# Editing a nanobody against a Chromatiales glycosyltransferase-like domain

The target is a glycosyltransferase subfamily 4-like N-terminal domain-containing protein from Chromatiales.

Target sequence: MRKTDLAIGHINLAKSFDRTSESFVSLVEGLQEKGVAQHVLVRNATLAKKLDAMDDIAVGPVVRSAVMAYCLMPQLDIVHIHDMAAGQAGLLLALTRSIPFVLTHRGDFEGGTGALAQAIYRRASRIICCDDSEVSILRHLEPTLRIEIIPDIERSGAADAHLRVYQNSQRMPTAGSSGIQ

Starting nanobody, numbered sequentially along the chain: QVQLVESGGGSVQAGGSLRLSCAASGQTDSSSMLGWFRQAPGKEREGVAALFRFIGLIYYADSVKGRFTVSLDNAKNTVYLQMNSLKPEDTALYYCAAVNPGPDGSSGRPNKLYWGQGTQVTVSA

Computed backbone of the complex, before any changes:
């Protein structure tokens, strides 16, 4: 699959505009420079406005909940979940629309570590971390996770690393030779 | 095509209860989600509670967990929202919503999202 053929969705339900928002903007910019089709749903209005000023980024309405993000996300190749508040949207998209998702873990477990969190992590095609500091905690939550380390590096390299993860995260057909989805 | 009509809104004191109803008609057998959203003045619409029928999952917003219950009467095609222990911050226009997959359920087609007209809930201190 060529990089320019990929269409991805982003869901970021962070309430505040902070350093993680800047990293998110940098990733979107890097992917845009590589010709990736992107649809973005965010909670923070300042973040939405900043992204909407960028060329060739489809920015949806501001969303305050995972279920609204689920309702508004178009059919895409893969969805990138940027926080645990958005995790339920990834789970719903995977279970009801067969859209795979990847999840970036930033070390915040304030959404809990119960059955729902386990379901979200187990269903994600890949978990992206910036380093290995949370790997043992994540393995305790779900031993079978596929964890990818993408360090905080310059924009073009980060975009390339993410593209490799997206390409490797697409779901295999479920019925082998029968072709049943 | 799905049509949604809400009822049961009104005014109640904090700590009180209300039950909202949403009568659904049309191609409701295809709806993968039936649920409730709300919009307070000056705020974006937010999800409150939803039933994901084909996977058996029920969604609740953190702010309403333990206080609100969503349910479906399949015979009447009616979605209910039982709201207990109401707080002034629950004051909003409450909308029923349905999500249907695209025609034939094929990949690459957008979901169809249907809204009702809304019913007002006002909770006084």
């Amino acid at each position: 699959m060529r990089k320019t053929d990929l269409a991805i969705g982003h869901i970021n339900l962070a309430k505040s505009f902070d350093r993680t928002s800047e990293s998110f903007v940098s990733l979107v910019e890097g992917l845009q420079e590589k010709g990736v089709a992107q649809h973005v749903l965010v909670r923070n209005a300042t973040l939405a406005k900043k992204l909407d000023a960028m060329d060739d980024i489809a920015v949806g309405p501001v969303v305050r909940s995972a279920v609204m993000a689920y309702c508004l996300m178009p059919q895409l190749d893969i969805v990138h979940i940027h926080d645990m508040a958005a995790g339920q949207a990834g789970l719903l998209l995977a279970l009801t629309r067969s859209i795979p998702f990847v999840l970036t873990h930033r070390g915040d477990f304030e959404g809990g570590t119960g059955a729902l969190a386990q379901a979200i992590y187990r269903r994600a095609s890949r978990i992206i971390c910036c380093d290995d500091s949370e790997v043992s905690i994540l393995r305790h939550l779900e031993p079978t996770l596929r964890i990818e380390i993408i360090p905080d590096i310059e924009r073009s390299g980060a975009a390339d690393a993410h593209l490799r993860v997206y390409q490797n995260s697409q779901r295999m057909p479920t019925a082998g030779s029968s072709g049943i989805q | 095509q799905v049509q949604l009509v809400e009822s049961g809104g009104g005014s109640v004191q904090a700590g009180g209860s209300l039950r909202l109803s949403c009568a659904a008609s049309g191609q409701t057998d295809s709806s993968s989600m039936l649920g409730w959203f709300r919009q307070a003045p000056g705020k974006e619409r937010e999800g409150v509670a939803a039933l994901f029928r084909f996977i058996g999952l029920i969604y609740y917003a953190d702010s309403v967990k333990g206080r609100f219950t969503v349910s479906l009467d399949n015979a009447k095609n009616t979605v209910y929202l039982q709201m207990n222990s109401l707080k002034p911050e629950d004051t909003a226009l409450y909308y029923c919503a349905a999500v249907n997959p695209g025609p034939d359920g094929s990949s690459g087609r957008p979901n169809k999202l249907y809204w009702g007209q809304g019913t007002q809930v006002t909770v006084s201190a």

Every structure and outcome here is a computer model's prediction, and none was measured at the bench.

## Round 1: arginine in place of Phe52, threonine in place of Ser107, alanine in place of Gly108

With these edits the binder is predicted to bind far worse, and the starting sequence remains the working design. Phe52, in CDR2, rests against the target's Val67, Tyr70 and Leu92, while CDR3 residues 107 and 108 only graze its Gln75. The variant has no reliable pose. Putting a charge into a hydrophobic patch is a plausible cause, but the edits cannot be separated.

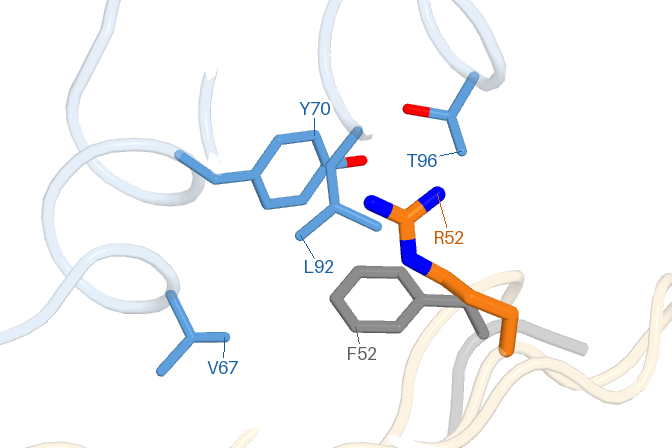
Arginine in place of Phe52, overlaid on the earlier pose near Val67, Tyr70 and Leu92, with the old side chain gray, the new one orange and target residues blue. Here and below, any dashes link polar atoms that lie close in one sampled model; the text follows the consensus of the predictions, so the two can differ.

## Round 2: glycine in place of Arg109

Predicted binding is essentially unchanged, and the edit is not kept. In CDR3, arginine only brushes the target's Gln75; glycine brushes Gln75 and Arg97. Elsewhere, the binder's Ile55 loses its packing against target Thr96. The long arginine side chain seems to contribute little.

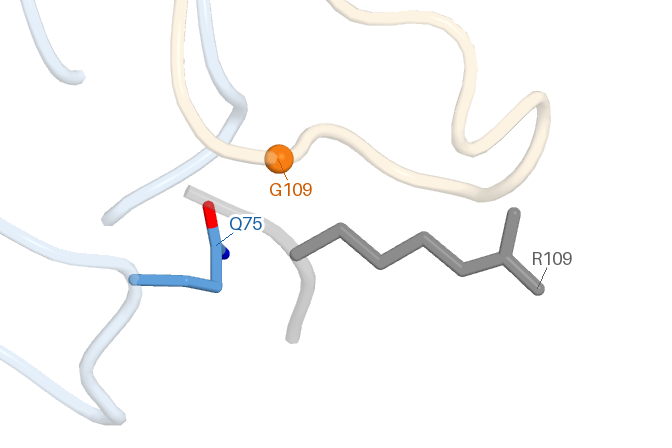
Glycine in place of Arg109, beside target Gln75.

## Round 3: proline in place of Phe52, alanine in place of Leu57, lysine in place of Asn111

This variant comes out far behind in the prediction and is dropped. The model cannot place it with confidence. Proline removes the aromatic ring at 52, and alanine shortens a CDR2 side chain that just reaches target Leu92. In CDR3, lysine puts a positive charge where Asn111 meets target Arg97. Any of these could hurt.

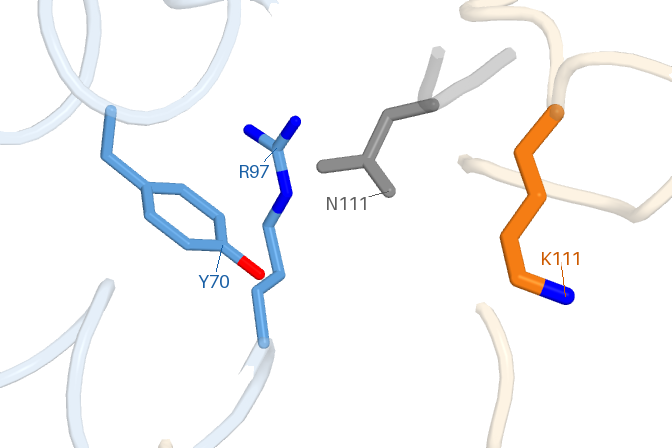
Lysine in place of Asn111, overlaid on the earlier pose near target Tyr70 and Arg97.

## Round 4: leucine in place of Ile55, serine in place of Tyr59, phenylalanine in place of Val99

The modelled interaction gets much weaker, so the working design stands. All three original residues pack against the target: Ile55 on Leu95 and Thr96, Tyr59 on Val67 and Gln88, and CDR3's Val99 on Cys71. No dependable pose remains. Serine may leave a gap and phenylalanine may crowd its site, though neither is tested alone.

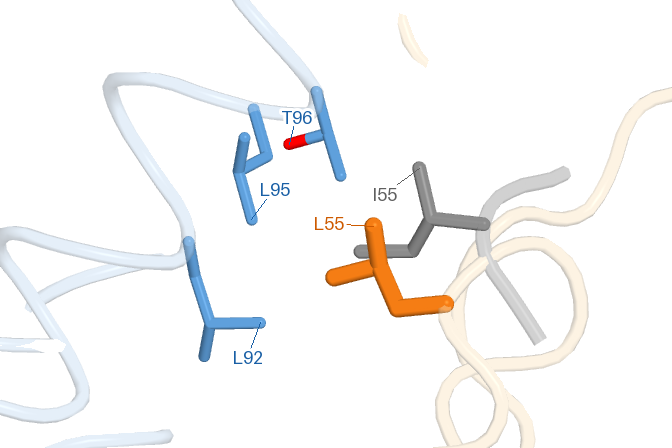
Leucine in place of Ile55, near target Leu92, Leu95 and Thr96.

## Round 5: phenylalanine in place of Leu57

The edited nanobody is a better predicted binder and becomes the working design. Where leucine only skims the target's Leu92, phenylalanine packs against both Leu92 and Leu116. The larger ring probably lets CDR2 bury more of this hydrophobic surface.

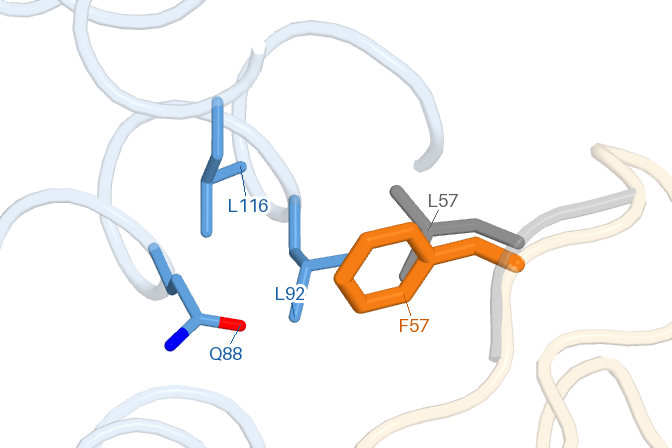
Phenylalanine in place of Leu57, with target Gln88, Leu92 and Leu116.

## Round 6: glycine in place of Arg109

Made alongside Phe57, this edit is predicted to bind better and is carried forward. Both arginine and glycine make only a glancing contact with target Gln75, so the contacts do not explain the gain. The same edit made no difference in round 2, suggesting that its effect depends on the surrounding sequence.

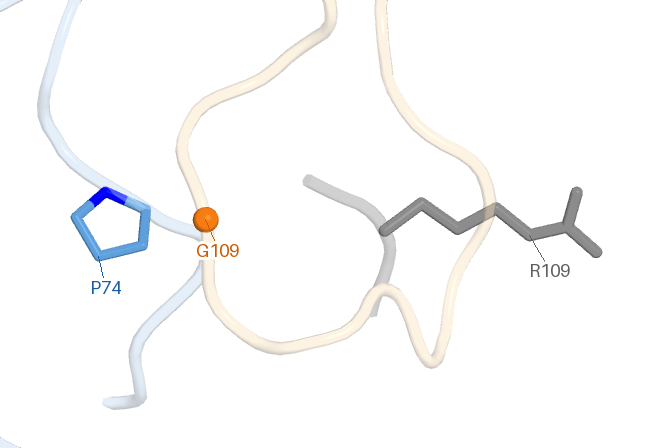
Glycine in place of Arg109 near target Pro74, with the old binder overlaid on the new pose.

## Round 7: threonine in place of Phe57

By the model, this variant is far less likely to bind, and Phe57 stays. The ring's packing against target Leu92 gives way to an uncertain pose. Threonine is smaller and more polar than either leucine or phenylalanine, so position 57 appears to need hydrophobic bulk.

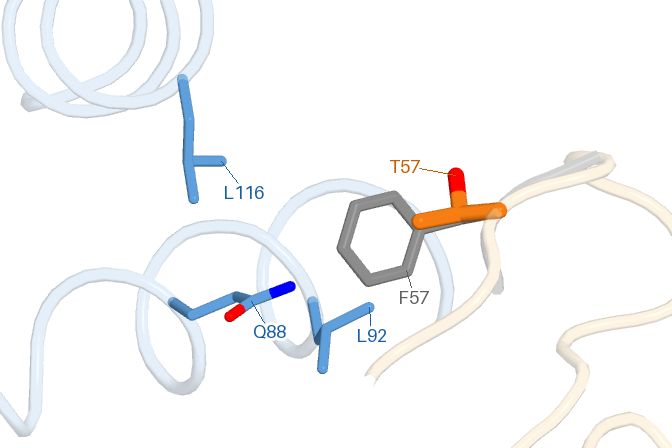
Threonine in place of Phe57, near target Gln88, Leu92 and Leu116.

## Round 8: threonine in place of Ser107

The prediction comes out about level, and serine is retained. Ser107 has no consistent target contact in this design. Threonine, with one extra methyl group, reaches the target's Thr96 and Arg97, apparently too lightly to matter.

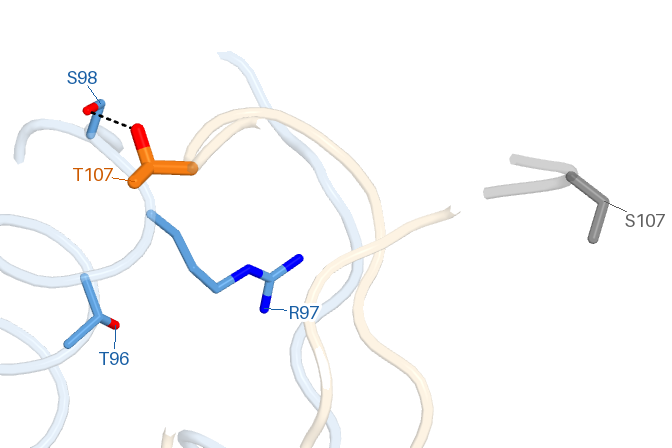
Threonine in place of Ser107 near target Thr96, Arg97 and Ser98, with the old binder overlaid on the new pose.

## Round 9: leucine in place of Tyr59, glutamine in place of Gly108, threonine in place of Asn111

The result is a much poorer predicted binder, and it is set aside. Beforehand, Tyr59 packs on target Val67 and Asn111 on target Arg97, while Gly108 makes no stable contact. Afterwards, the model finds no convincing arrangement. Losing the tyrosine ring is one suspect, but the two CDR3 edits could share responsibility.

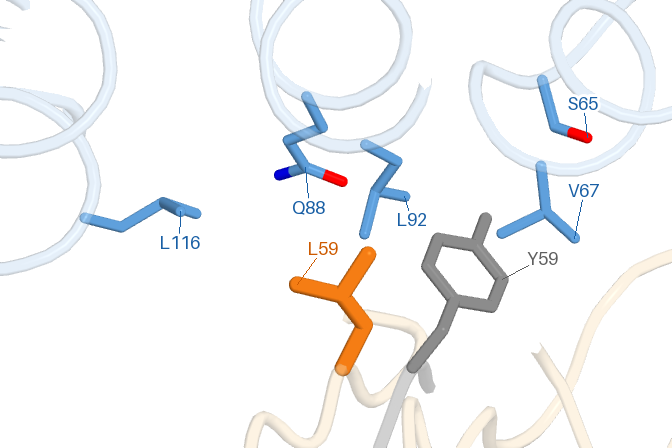
Leucine in place of Tyr59, near target Val67, Gln88 and Leu92.

## Round 10: valine in place of Tyr59

This single edit is predicted to bind far worse and is discarded. Tyrosine lies against target Val67, whereas the valine variant has no trustworthy pose. Hydrophobicity alone is evidently not enough at this CDR2 position; the reach and flat face of the ring probably matter.

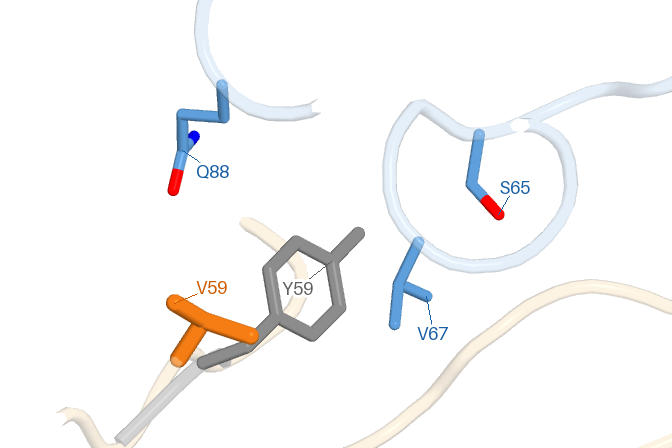
Valine in place of Tyr59, overlaid on the earlier pose near target Ser65, Val67 and Gln88.

## Round 11: leucine in place of Ser32, phenylalanine in place of Asn100, valine in place of Asn111

The modelled interaction gets stronger, and all three edits join the working design. In CDR1, Ser32 only grazes target Tyr70, whereas leucine packs against target Arg97. Val111 keeps the Arg97 contact that asparagine made, and position 100 in CDR3 has no lasting target contact either way. Arginine's hydrocarbon stem can accommodate nonpolar neighbours, which may explain the gain, though no edit is isolated.

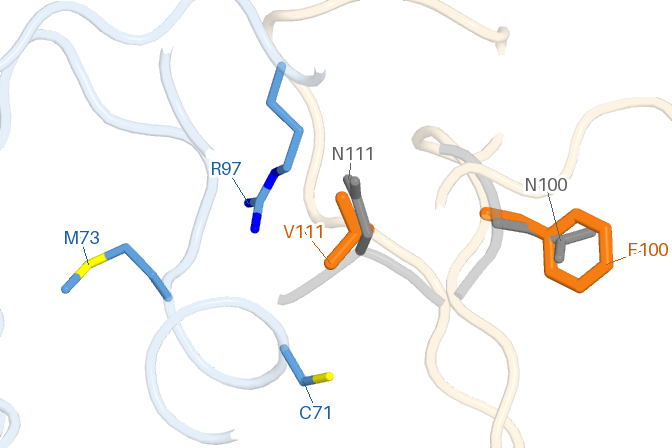
Valine in place of Asn111 and phenylalanine in place of Asn100, with target Cys71, Met73 and Arg97.

## Round 12: threonine in place of Ser107

This time the edit comes out far behind in the prediction, so serine stays. Ser107 now makes a backbone hydrogen bond with target Gln75, which the threonine variant lacks. The pose shifts, separating binder Leu32 from target Arg97 and binder Tyr59 from target Gln88. An unfavorable pairing of binder Lys43 with target Arg64 also disappears, evidently without compensating. Branching at 107 may matter only once the loop lies against the target, which would fit round 8.

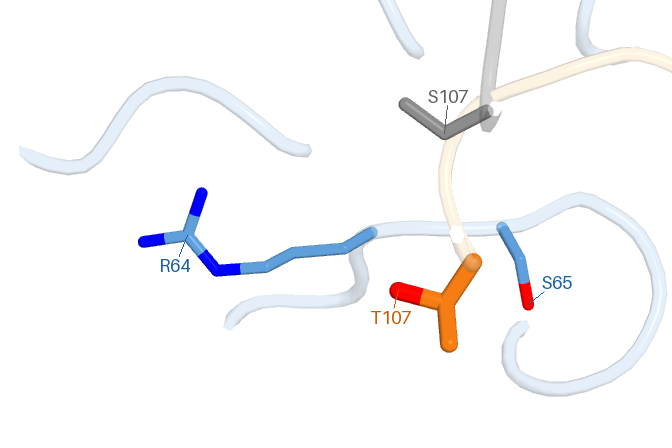
Threonine in place of Ser107, with target Arg64 and Ser65 and the old binder overlaid on the new pose.

## Round 13: glycine in place of Ser30, serine in place of Phe54, arginine in place of Gly108

Together these edits make binding more likely, by the model, and all are kept. Gly108 only brushes target Gln75, but arginine forms salt bridges with the target's Asp5 and Asp77 and packs on its Ala7. Position 30 in CDR1 still has no regular contact, and position 54 in CDR2 gains only a light touch on target Thr96. Charge pairing is the likeliest explanation, although Arg108 is never tried alone.

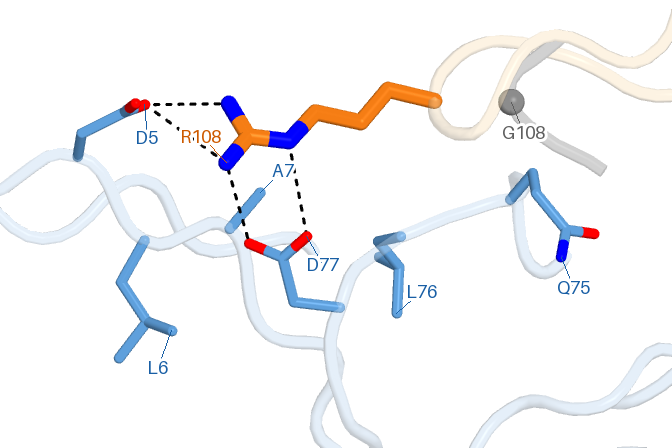
Arginine in place of Gly108, with target Asp5, Ala7, Gln75 and Asp77.

## Round 14: glutamate in place of Tyr59, leucine in place of Ser107, threonine in place of Pro110

Predicted binding becomes far worse, and none of the edits is adopted. Tyr59 packs on target Val67 and Gln88, while Ser107 and Pro110 lightly touch the target loop from Pro74 to Leu76. The variant cannot be placed reliably. Trading the ring for a charge could suffice, but the other edits may also reshape CDR3.

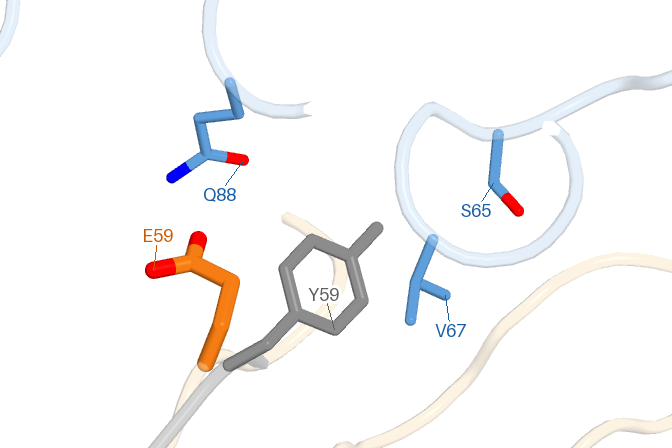
Glutamate in place of Tyr59, overlaid on the earlier pose near target Ser65, Val67 and Gln88.

## Round 15: threonine in place of Ile58

The variant is neither a better nor a poorer predicted binder, and isoleucine stays. Although this CDR2 position sits between the binder's Phe57 and Tyr59, neither side chain tried here makes steady contact with the target, which fits the unchanged outcome.

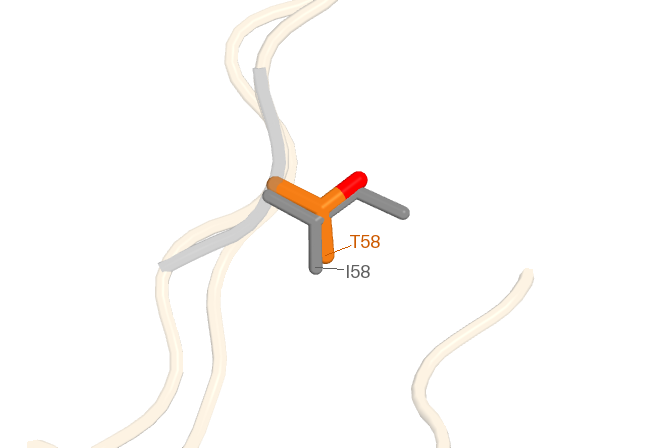
Threonine in place of Ile58, with no target residue close enough to draw.

## The final design

The best design is the one from round 13, carrying the edits of rounds 5, 6, 11 and 13. It is predicted to bind far better than the starting nanobody, with a confidently modelled interface.

Final sequence: QVQLVESGGGSVQAGGSLRLSCAASGQTDGSLMLGWFRQAPGKEREGVAALFRSIGFIYYADSVKGRFTVSLDNAKNTVYLQMNSLKPEDTALYYCAAVFPGPDGSSRGPVKLYWGQGTQVTVSA

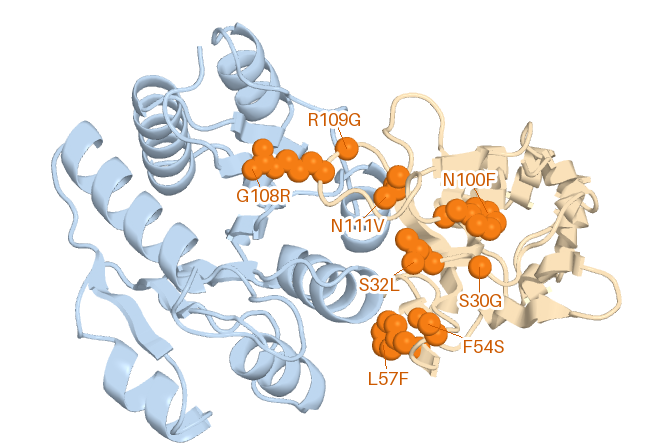
The final complex, with the target pale blue, the binder pale orange and side chains that differ from the start as orange spheres.

## What this target wants from a binder

The predictions favor broad hydrophobic coverage of the target's helices. In the binder's framework, Phe37, Arg45 and Trp115 meet target Met68, while Glu44 and Gly47 contact the adjoining loop. Binder Val99 and Leu113 cover target Cys71, and binder Met33 rests on target Tyr70.

In CDR2, the model favors aromatic rings at 52, 57 and 59 against the target patch around Val67 and Leu92, with Ile55 against target Leu95 and Thr96. Single edits support the rings at 57 and 59; the evidence at 52 comes only from grouped edits.

At the edge of the interface, the favored design sets nonpolar Leu32 and Val111 beside target Arg97, and positive Arg108 beside target Asp5 and Asp77. Its Gly109 shares a backbone hydrogen bond with target Gln75.

The predictions argue against small or charged replacements for the CDR2 rings, and against threonine at 107 once that loop engages the target.